# Design review: a nanobody against a Mesorhizobium DUF4242 domain-containing protein

Target, the DUF4242 domain-containing protein: MPRYLVERTFPDGLVVPINDAGVDAMNGVITRNAEKGVTWVQSFVSPDKKHSFCIYDGPSPEAIRSTAQKNSLPVDKITEVRVLDPYFYR

Starting nanobody (numbered sequentially along the chain): QVQLQESGGGLVQAGGSLRLSCTTSGFNYSNGYISWFRQAPGEEREFVGRILTDSGRTRYADSVKGRFTISRDNAKNTFYLQMNSLKTEDTAVYYCAAKHVFRKPQYWGQGTQVTVSS

Modelled complex:
């Protein structure tokens, strides 16, 4: 399964609420992603919360962009990537 | 462009009922919620309740629990606030608002006046 890095900008800042609204929204994201074969792996968020760097496994960049649109999330750039893990060298 | 418009406000006697409507356009309901707020003269805007657009789960302020119910039109961009057992202290301008859970901006309607007479 190809892996993609998705860069996003949130001009007013990303909010990640730890409450019932946040849980319901995240479950919705997971469900909509699965419909397109897209799996969220991990995300990194800048300290000012205006940028995110999200890692997904999915069949194509088009699937990633489609799920982002369905989830109302911005996309600046999608880059296919490979894993490089220090554990591989031990 | 996100737009919200409230309607259904008016004059009602204490103990009566009233249903407000909020029509939305341009809002993507994925990962969102619609809220109702109210503001009496000289007071800060007060949270009344909200409905999550994905799950339909609701939450209410303690002052209105059991009397107010938020619902949505299954086929349309319309949300309702059903207000029962109204009290004079419920008199206020009522606003609906829309927000994406992961983003800061909140979009507001212009409000509709509700007046509860004794």
């Amino acid at each position: 399964m190809p892996r993609y890095l998705v860069e996003r900008t949130f001009p007013d800042g990303l909010v990640v609420p730890i409450n019932d609204a946040g849980v319901d929204a995240m479950n919705g994201v997971i469900t909509r992603n699965a419909e397109k074969g897209v799996t969220w792996v991990q995300s990194f968020v800048s300290p000012d919360k205006k940028h995110s760097f999200c890692i997904y496994d999915g069949p194509s960049p088009e699937a990633i962009r489609s799920t982002a649109q369905k989830n109302s999330l911005p996309v600046d750039k999608i880059t296919e990537v490979r894993v490089l893990d220090p554990y591989f060298y031990r | 462009q996100v737009q919200l418009q409230e309607s259904g406000g008016g004059l009602v006697q204490a103990g009566g009922s009233l249903r407000l409507s909020c029509t939305t356009s341009g809002f993507n309901y994925s990962n969102g919620y619609i809220s109702w707020f109210r503001q009496a003269p000289g007071e800060e805007r007060e949270f009344v309740g909200r409905i999550l657009t994905d799950s339909g789960r609701t939450r209410y302020a303690d002052s209105v629990k059991g009397r107010f119910t938020i619902s949505r039109d299954n086929a349309k961009n319309t949300f309702y606030l059903q207000m029962n057992s109204l009290k004079t202290e419920d008199t206020a301008v009522y606003y609906c608002a829309a927000k994406h859970v992961f983003r800061k901006p909140q979009y507001w309607g212009q409000g509709t006046q509700v007046t509860v007479s004794s």

All structures and binding effects described here were computed, and none was observed experimentally.

## Step 1: N31I

Binder N31, in CDR1, lay against target A25 and hydrogen-bonded to R32 and the backbone of N71. For the N31I variant, predicted affinity fell relative to the starting design, which remained the template, the best design so far. The variant could not be placed reliably on the target. Isoleucine has no polar side-chain group, so lost hydrogen bonding was a plausible cause.

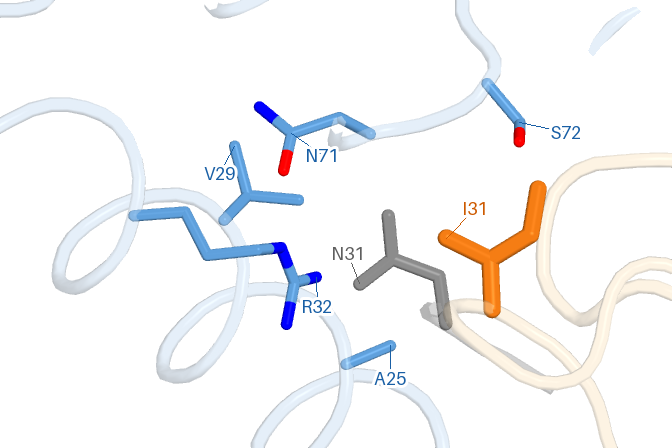
N31I near target A25, R32 and N71, with the old side chain gray, the new one orange and target residues blue. In every panel, a dashed line is a polar contact in that particular model; the text counts only contacts that most of the models share.

## Step 2: R103Y

In CDR3, binder R103 hydrogen-bonded to the backbone of target S72. When R103Y was introduced, predicted binding improved, and the variant became the template. Tyrosine kept that bond and also rested on target F10, while binder F102 gained contact with target L14. An aromatic ring with a polar tip appeared to suit a site offering both a hydrophobic surface and exposed backbone.

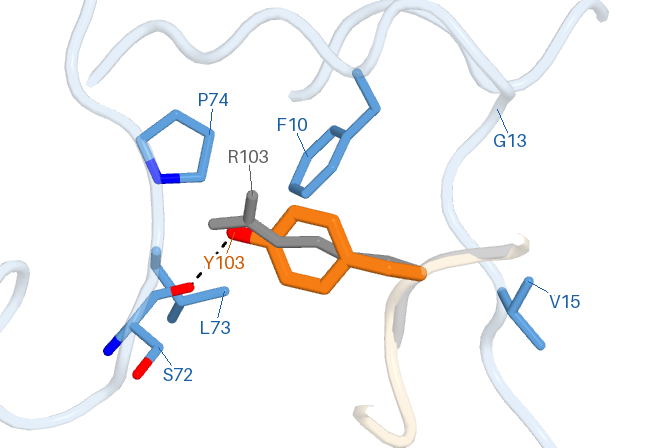
R103Y with target F10, V15, S72 and P74.

## Step 3: G32S

Binder G32, in CDR1, had no stable contact with the target. With G32S, modelled binding was down against the template, and the change was dropped. No dependable binding arrangement emerged, and the contacts did not explain the loss.

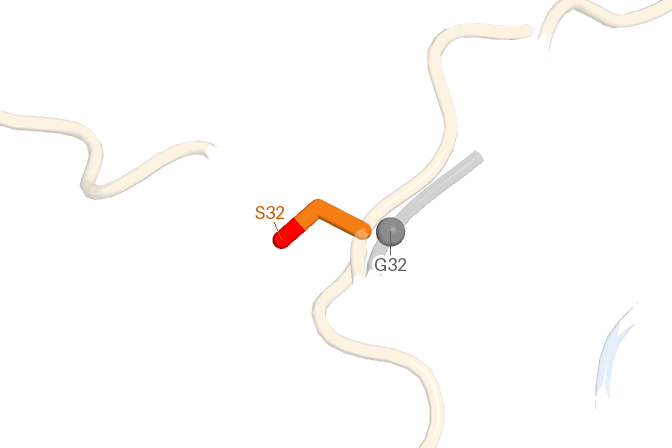
G32S on the binder, with no target residue near enough to draw.

## Step 4: K99N

Binder K99, in CDR3, only grazed target V15. When introduced into the template, K99N severely impaired predicted binding and was not kept. The position of the variant on the target was uncertain. So large an effect from so marginal a contact suggested that lysine helped support the shape of CDR3.

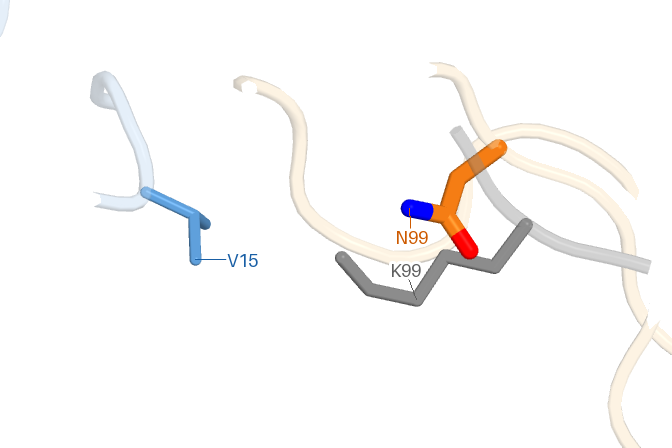
K99N beside target V15.

## Step 5: R57K

Binder R57, in CDR2, formed a salt bridge with target D24. With R57K, computed binding moved in neither direction to any real extent, and the template kept arginine. The shorter lysine hardly reached D24, which implied that this bridge contributed little.

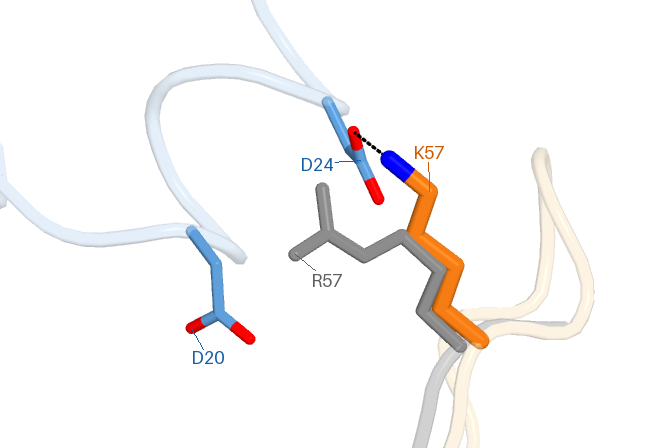
R57K with target D20 and D24.

## Step 6: Y103F

Binder Y103 lay on target F10 and hydrogen-bonded to the S72 backbone. For the Y103F variant, predicted affinity fell relative to the template, so tyrosine stayed. The complex could not be modelled with confidence. Since phenylalanine lacks only the hydroxyl, the bond to S72 probably mattered alongside the ring.

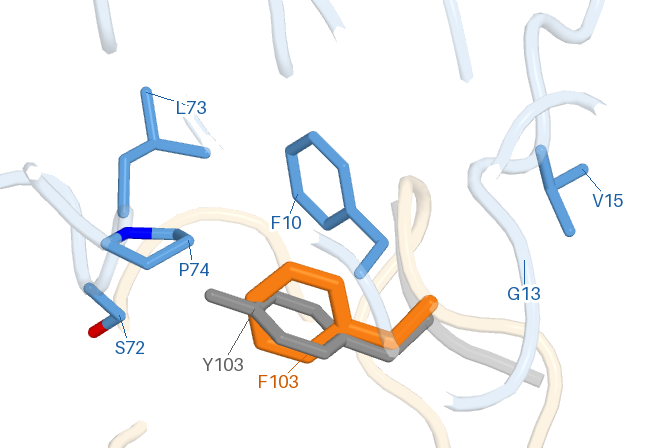
Y103F with target F10, S72 and L73.

## Step 7: D54Y

Binder D54, in CDR2, made a salt bridge with target R32. When D54Y was introduced, modelled binding improved, giving a new template. Tyrosine lay along the target helix over D24, N27, G28 and T31, and hydrogen-bonded to T31. The binder backbone gained bonds to target D24 at positions 54 and 55, and to target R32 at position 30. Binder R57 lost its bridge to D24, and binder P105 its contact with target D12. Broad coverage of the helix, where G28 leaves room for a ring, seemed to outweigh the lost charge pairs.

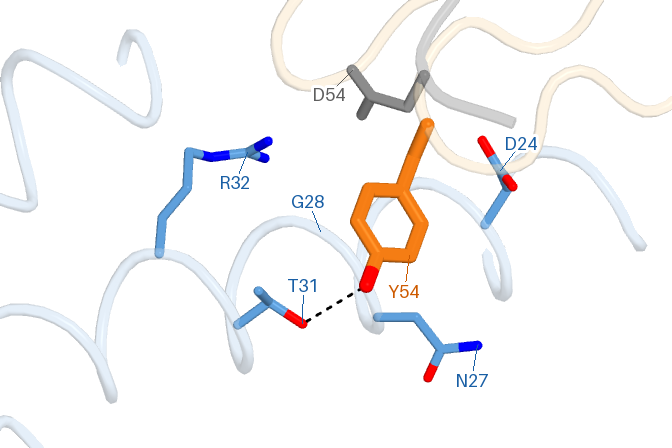
D54Y with target D24, N27, G28, T31 and R32.

## Step 8: N31S, T53L and P105V

Binder N31 touched target A25 and bonded to R32 and the N71 backbone. Binder T53 (CDR2) only brushed target D24, and P105 (CDR3) no longer had a steady partner. With N31S, T53L and P105V together, predicted binding was up, and all three entered the template. Serine kept the A25 contact and the R32 bond, a bond that isoleucine's side chain could not have made, but lost the bond to N71. L53 and V105 stayed as peripheral as their predecessors. The contacts did not account for the gain, and no single change could be credited.

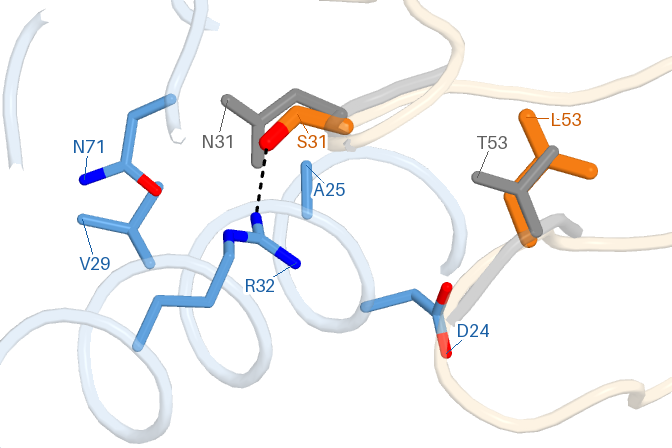
N31S and T53L with target D24, A25, R32 and N71.

## Step 9: S30A

Binder S30, in CDR1, leaned on target R32, bonded to it through its own backbone, and also bonded to the backbone of target K70. S30A had essentially no effect on predicted binding, and the template kept serine. Alanine preserved both R32 interactions and lost the K70 bond, which therefore looked dispensable.

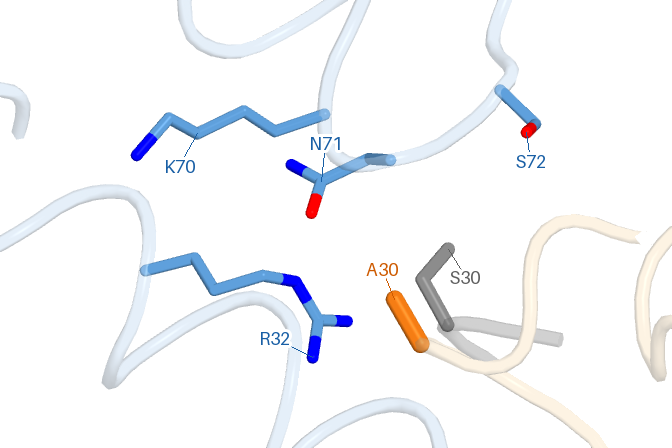
S30A with target R32, K70, N71 and S72.

## Step 10: L52V

Binder L52, in CDR2, sat against target D20, A21 and D24. With L52V, computed binding moved downward, and the change was set aside. Valine still met A21 and D24 but no longer reached D20, suggesting that leucine's extra length helped cover this part of the helix.

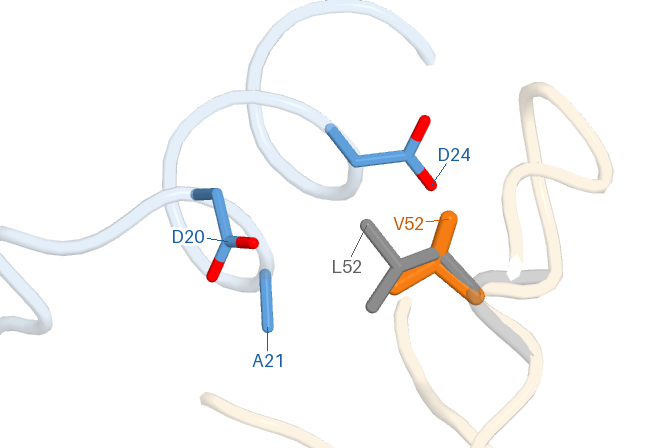
L52V with target D20, A21 and D24.

## Step 11: L52N, Y103L and K104H

Binder L52 covered target D20, A21 and D24, and Y103 engaged target F10 and S72. Binder K104, in CDR3, lay across target D12 and V15 and bonded to the D12 backbone. For the variant with L52N, Y103L and K104H, predicted affinity fell sharply, and the template stood. No reliable complex was obtained. Disturbing the helix and loop contacts at once probably did the damage, though the three changes could not be separated here.

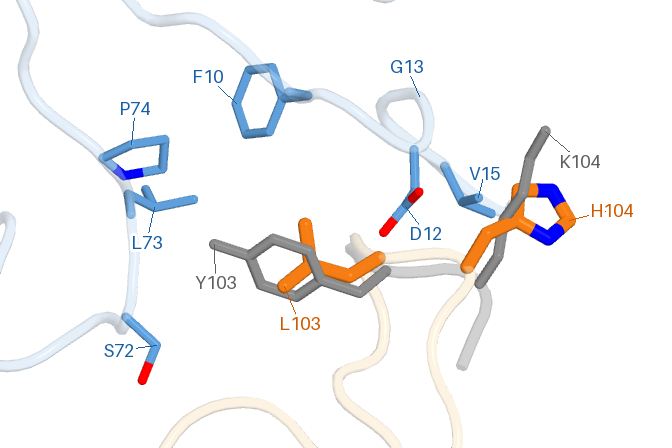
K104H and Y103L with target F10, D12, V15 and S72.

## Step 12: R59P, Y103N and K104A

Binder R59, in CDR2, formed a salt bridge with target D20, while Y103 and K104 held the target loops at F10, S72, D12 and V15. When R59P, Y103N and K104A were introduced, modelled binding was greatly weakened, and none was kept. Proline made no stable contact, asparagine only skimmed target D12, G13 and V15, and alanine formed a backbone-to-backbone bond with target G13.

Elsewhere, binder R50 lost its bridge to target D20, Y54 its packing on T31, and F102 its contact with L14. New contacts from binder R57, F102 and V105 to target D20, A25 and D12, respectively, evidently did not compensate. The interface seemed to have shifted broadly, with no one change isolated as the cause.

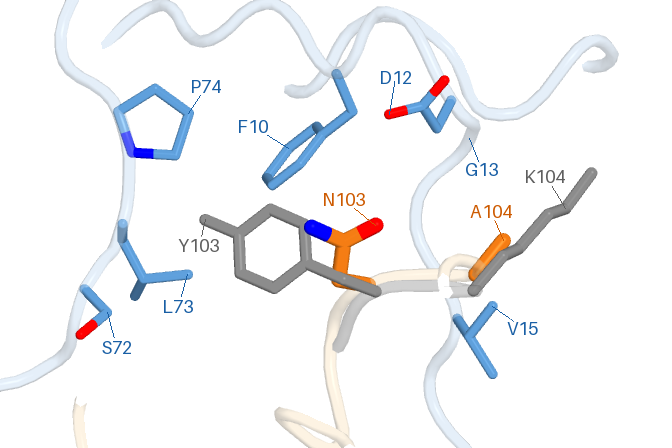
K104A and Y103N with target F10, D12, G13, V15 and S72.

## Step 13: S31G, L52N and K104R

Binder S31 contacted target A25 and R32, L52 covered target D20, A21 and D24, and K104 held target D12 and V15. With S31G, L52N and K104R, predicted binding was far down against the template, and the set was discarded. The variant had no trustworthy placement. Losing serine's hydroxyl, making position 52 polar or enlarging the charged group at 104 could each have contributed.

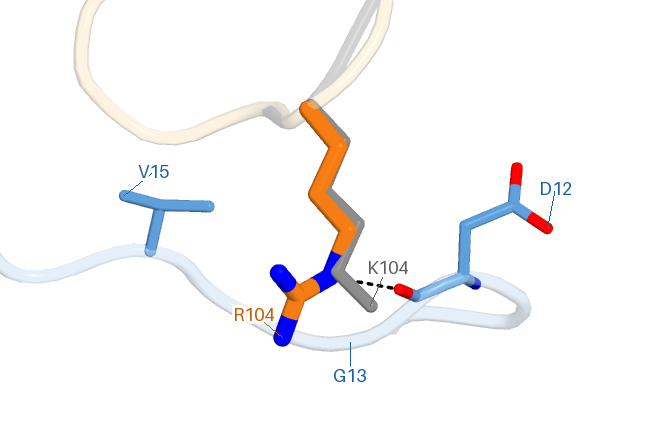
K104R with target D12, G13 and V15.

## Step 14: V101L

Binder V101, in CDR3, nestled against target A21 and A25. V101L impaired predicted binding, so valine was retained. Leucine touched both alanines and also target P17, but binder R59 lost its bridge to target D20. The larger side chain may have nudged the binder out of a close fit.

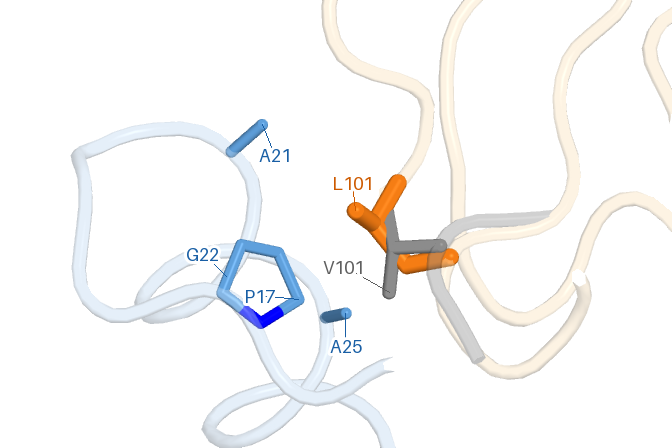
V101L with target P17, A21, G22 and A25.

## Step 15: Y103R

Y103R restored the starting residue where binder tyrosine engaged target F10 and the S72 backbone. Computed binding moved steeply downward, and the template was unchanged. Arginine made both of those contacts, but binder L52 lost target D20, and binder F102 exchanged target L14 for A25. Together with step 2, this suggested that the rigid ring helped seat the neighbouring F102 in a way that flexible arginine did not.

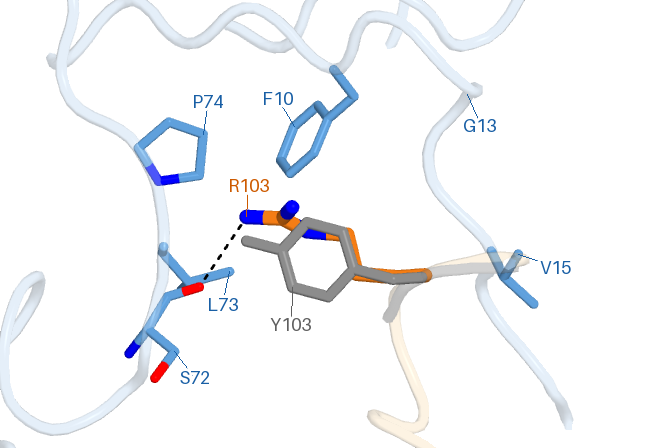
Y103R with target F10, G13, V15 and S72.

## Step 16: Y103M

Y103M replaced the same binder tyrosine, on target F10 and S72, with a flexible hydrophobic chain. Predicted affinity fell far below that of the template, which kept tyrosine. Methionine made only glancing contacts with the target loops and no bond to S72. Binder F102 again traded L14 for A25, while binder S30 lost its bond to target K70 and S31 its contact with target A25. Hydrophobicity alone appeared insufficient here.

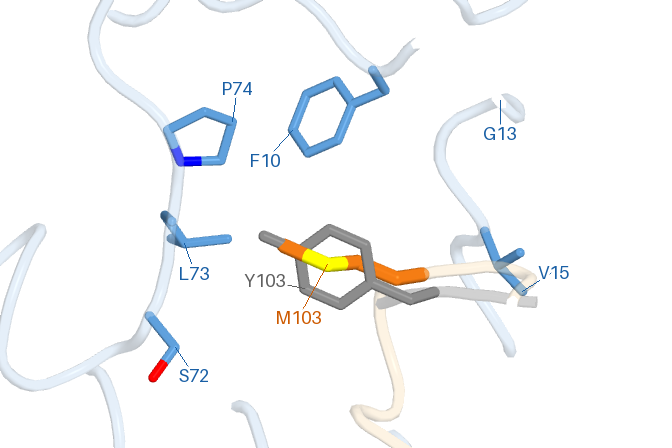
Y103M with target F10, G13, V15, S72 and P74.

## Step 17: S30T, G32S and Y54F

Binder S30 engaged target R32 and the K70 backbone, G32 had no steady partner, and Y54 lay along the target helix with a hydrogen bond to T31. When S30T, G32S and Y54F were introduced, predicted binding improved, and all three joined the template. Threonine rested on target N71 in place of the earlier contacts, S32 remained without a partner, and binder F102 gained target A25. F54 kept the helix packing and the backbone bond to D24, so the lost T31 bond seemed unnecessary.

The gain could not be assigned to one change. G32S had been unfavorable alone in step 3, so either its effect depended on its surroundings or the other changes outweighed it.

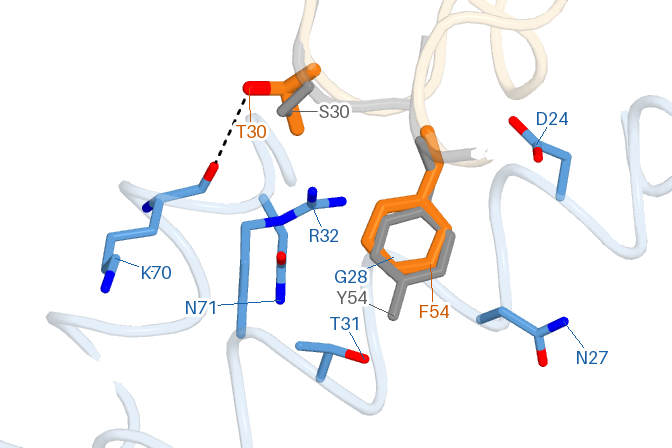
Y54F and S30T with target D24, G28, T31, R32 and N71.

## Step 18: L52N

Binder L52 covered target D20, A21 and D24. With L52N alone, modelled binding was far down against the template, and leucine stayed. No confident binding geometry was found. Asparagine is close to leucine in size but polar, so the site likely depended on nonpolar packing, consistent with the milder loss for valine. This change may also have contributed to the losses in steps 11 and 13.

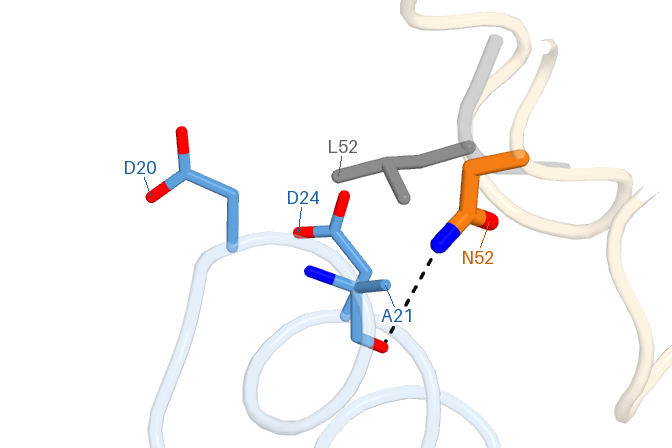
L52N with target D20, A21 and D24.

## Step 19: S55D

Binder S55, in CDR2, hydrogen-bonded to target D24 through both its backbone and its side chain. S55D strongly impaired predicted binding and was rejected. The backbone bond survived, and binder T30 gained contact with target R32, but aspartate put a negative charge beside D24. Exchanging a hydrogen bond for repulsion was the likely cause.

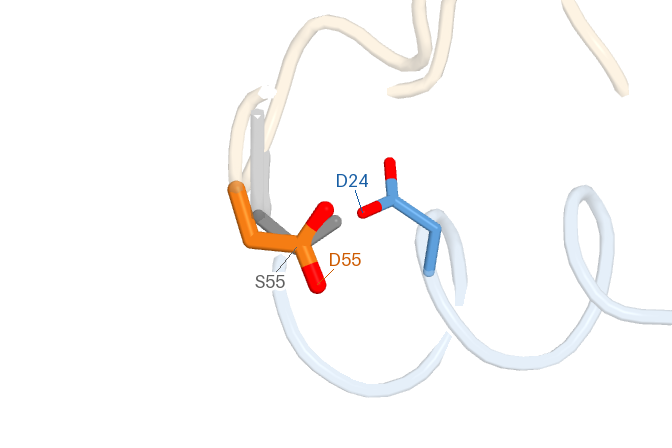
S55D beside target D24.

## The final design and what the target wants

The best design was the template from step 17, predicted to bind far better than the start, with a confidently modelled interface. It carried S30T, N31S, G32S, T53L, D54F, R103Y and P105V.

Final sequence: QVQLQESGGGLVQAGGSLRLSCTTSGFNYTSSYISWFRQAPGEEREFVGRILLFSGRTRYADSVKGRFTISRDNAKNTFYLQMNSLKTEDTAVYYCAAKHVFYKVQYWGQGTQVTVSS

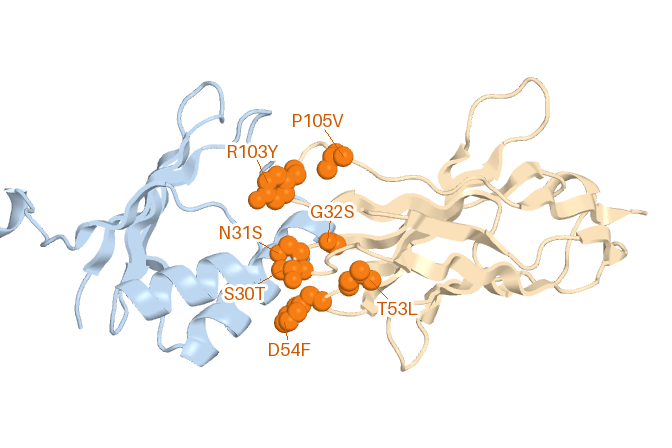
The final complex, with the target pale blue, the binder pale orange and side chains that differ from the start shown as orange spheres.

Against the target's loops, the predictions favored tyrosine at binder position 103, with its ring on target F10 and a bond to the S72 backbone. Phenylalanine, arginine and methionine each did worse. Binder F102, never varied, contacted target L14, A25, M26 and V29 and paired with the V15 backbone. Binder K104 held target D12 and V15, but was changed only in combination.

Along the target's helix, they favored leucine at binder position 52, an aromatic ring at 54, a small hydrogen-bond donor at 55 facing target D24, and compact valine at 101. A small polar residue at 31 suited target R32. Binder R50 and R59 paired with target D20, though neither was tested alone, while conservative changes at 30 and 57 made little difference.

The predictions argued against a shorter or polar residue at binder position 52, negative charge at 55, extra bulk at 101 and isoleucine at 31. They also favored keeping binder K99, despite its slight contact with the target.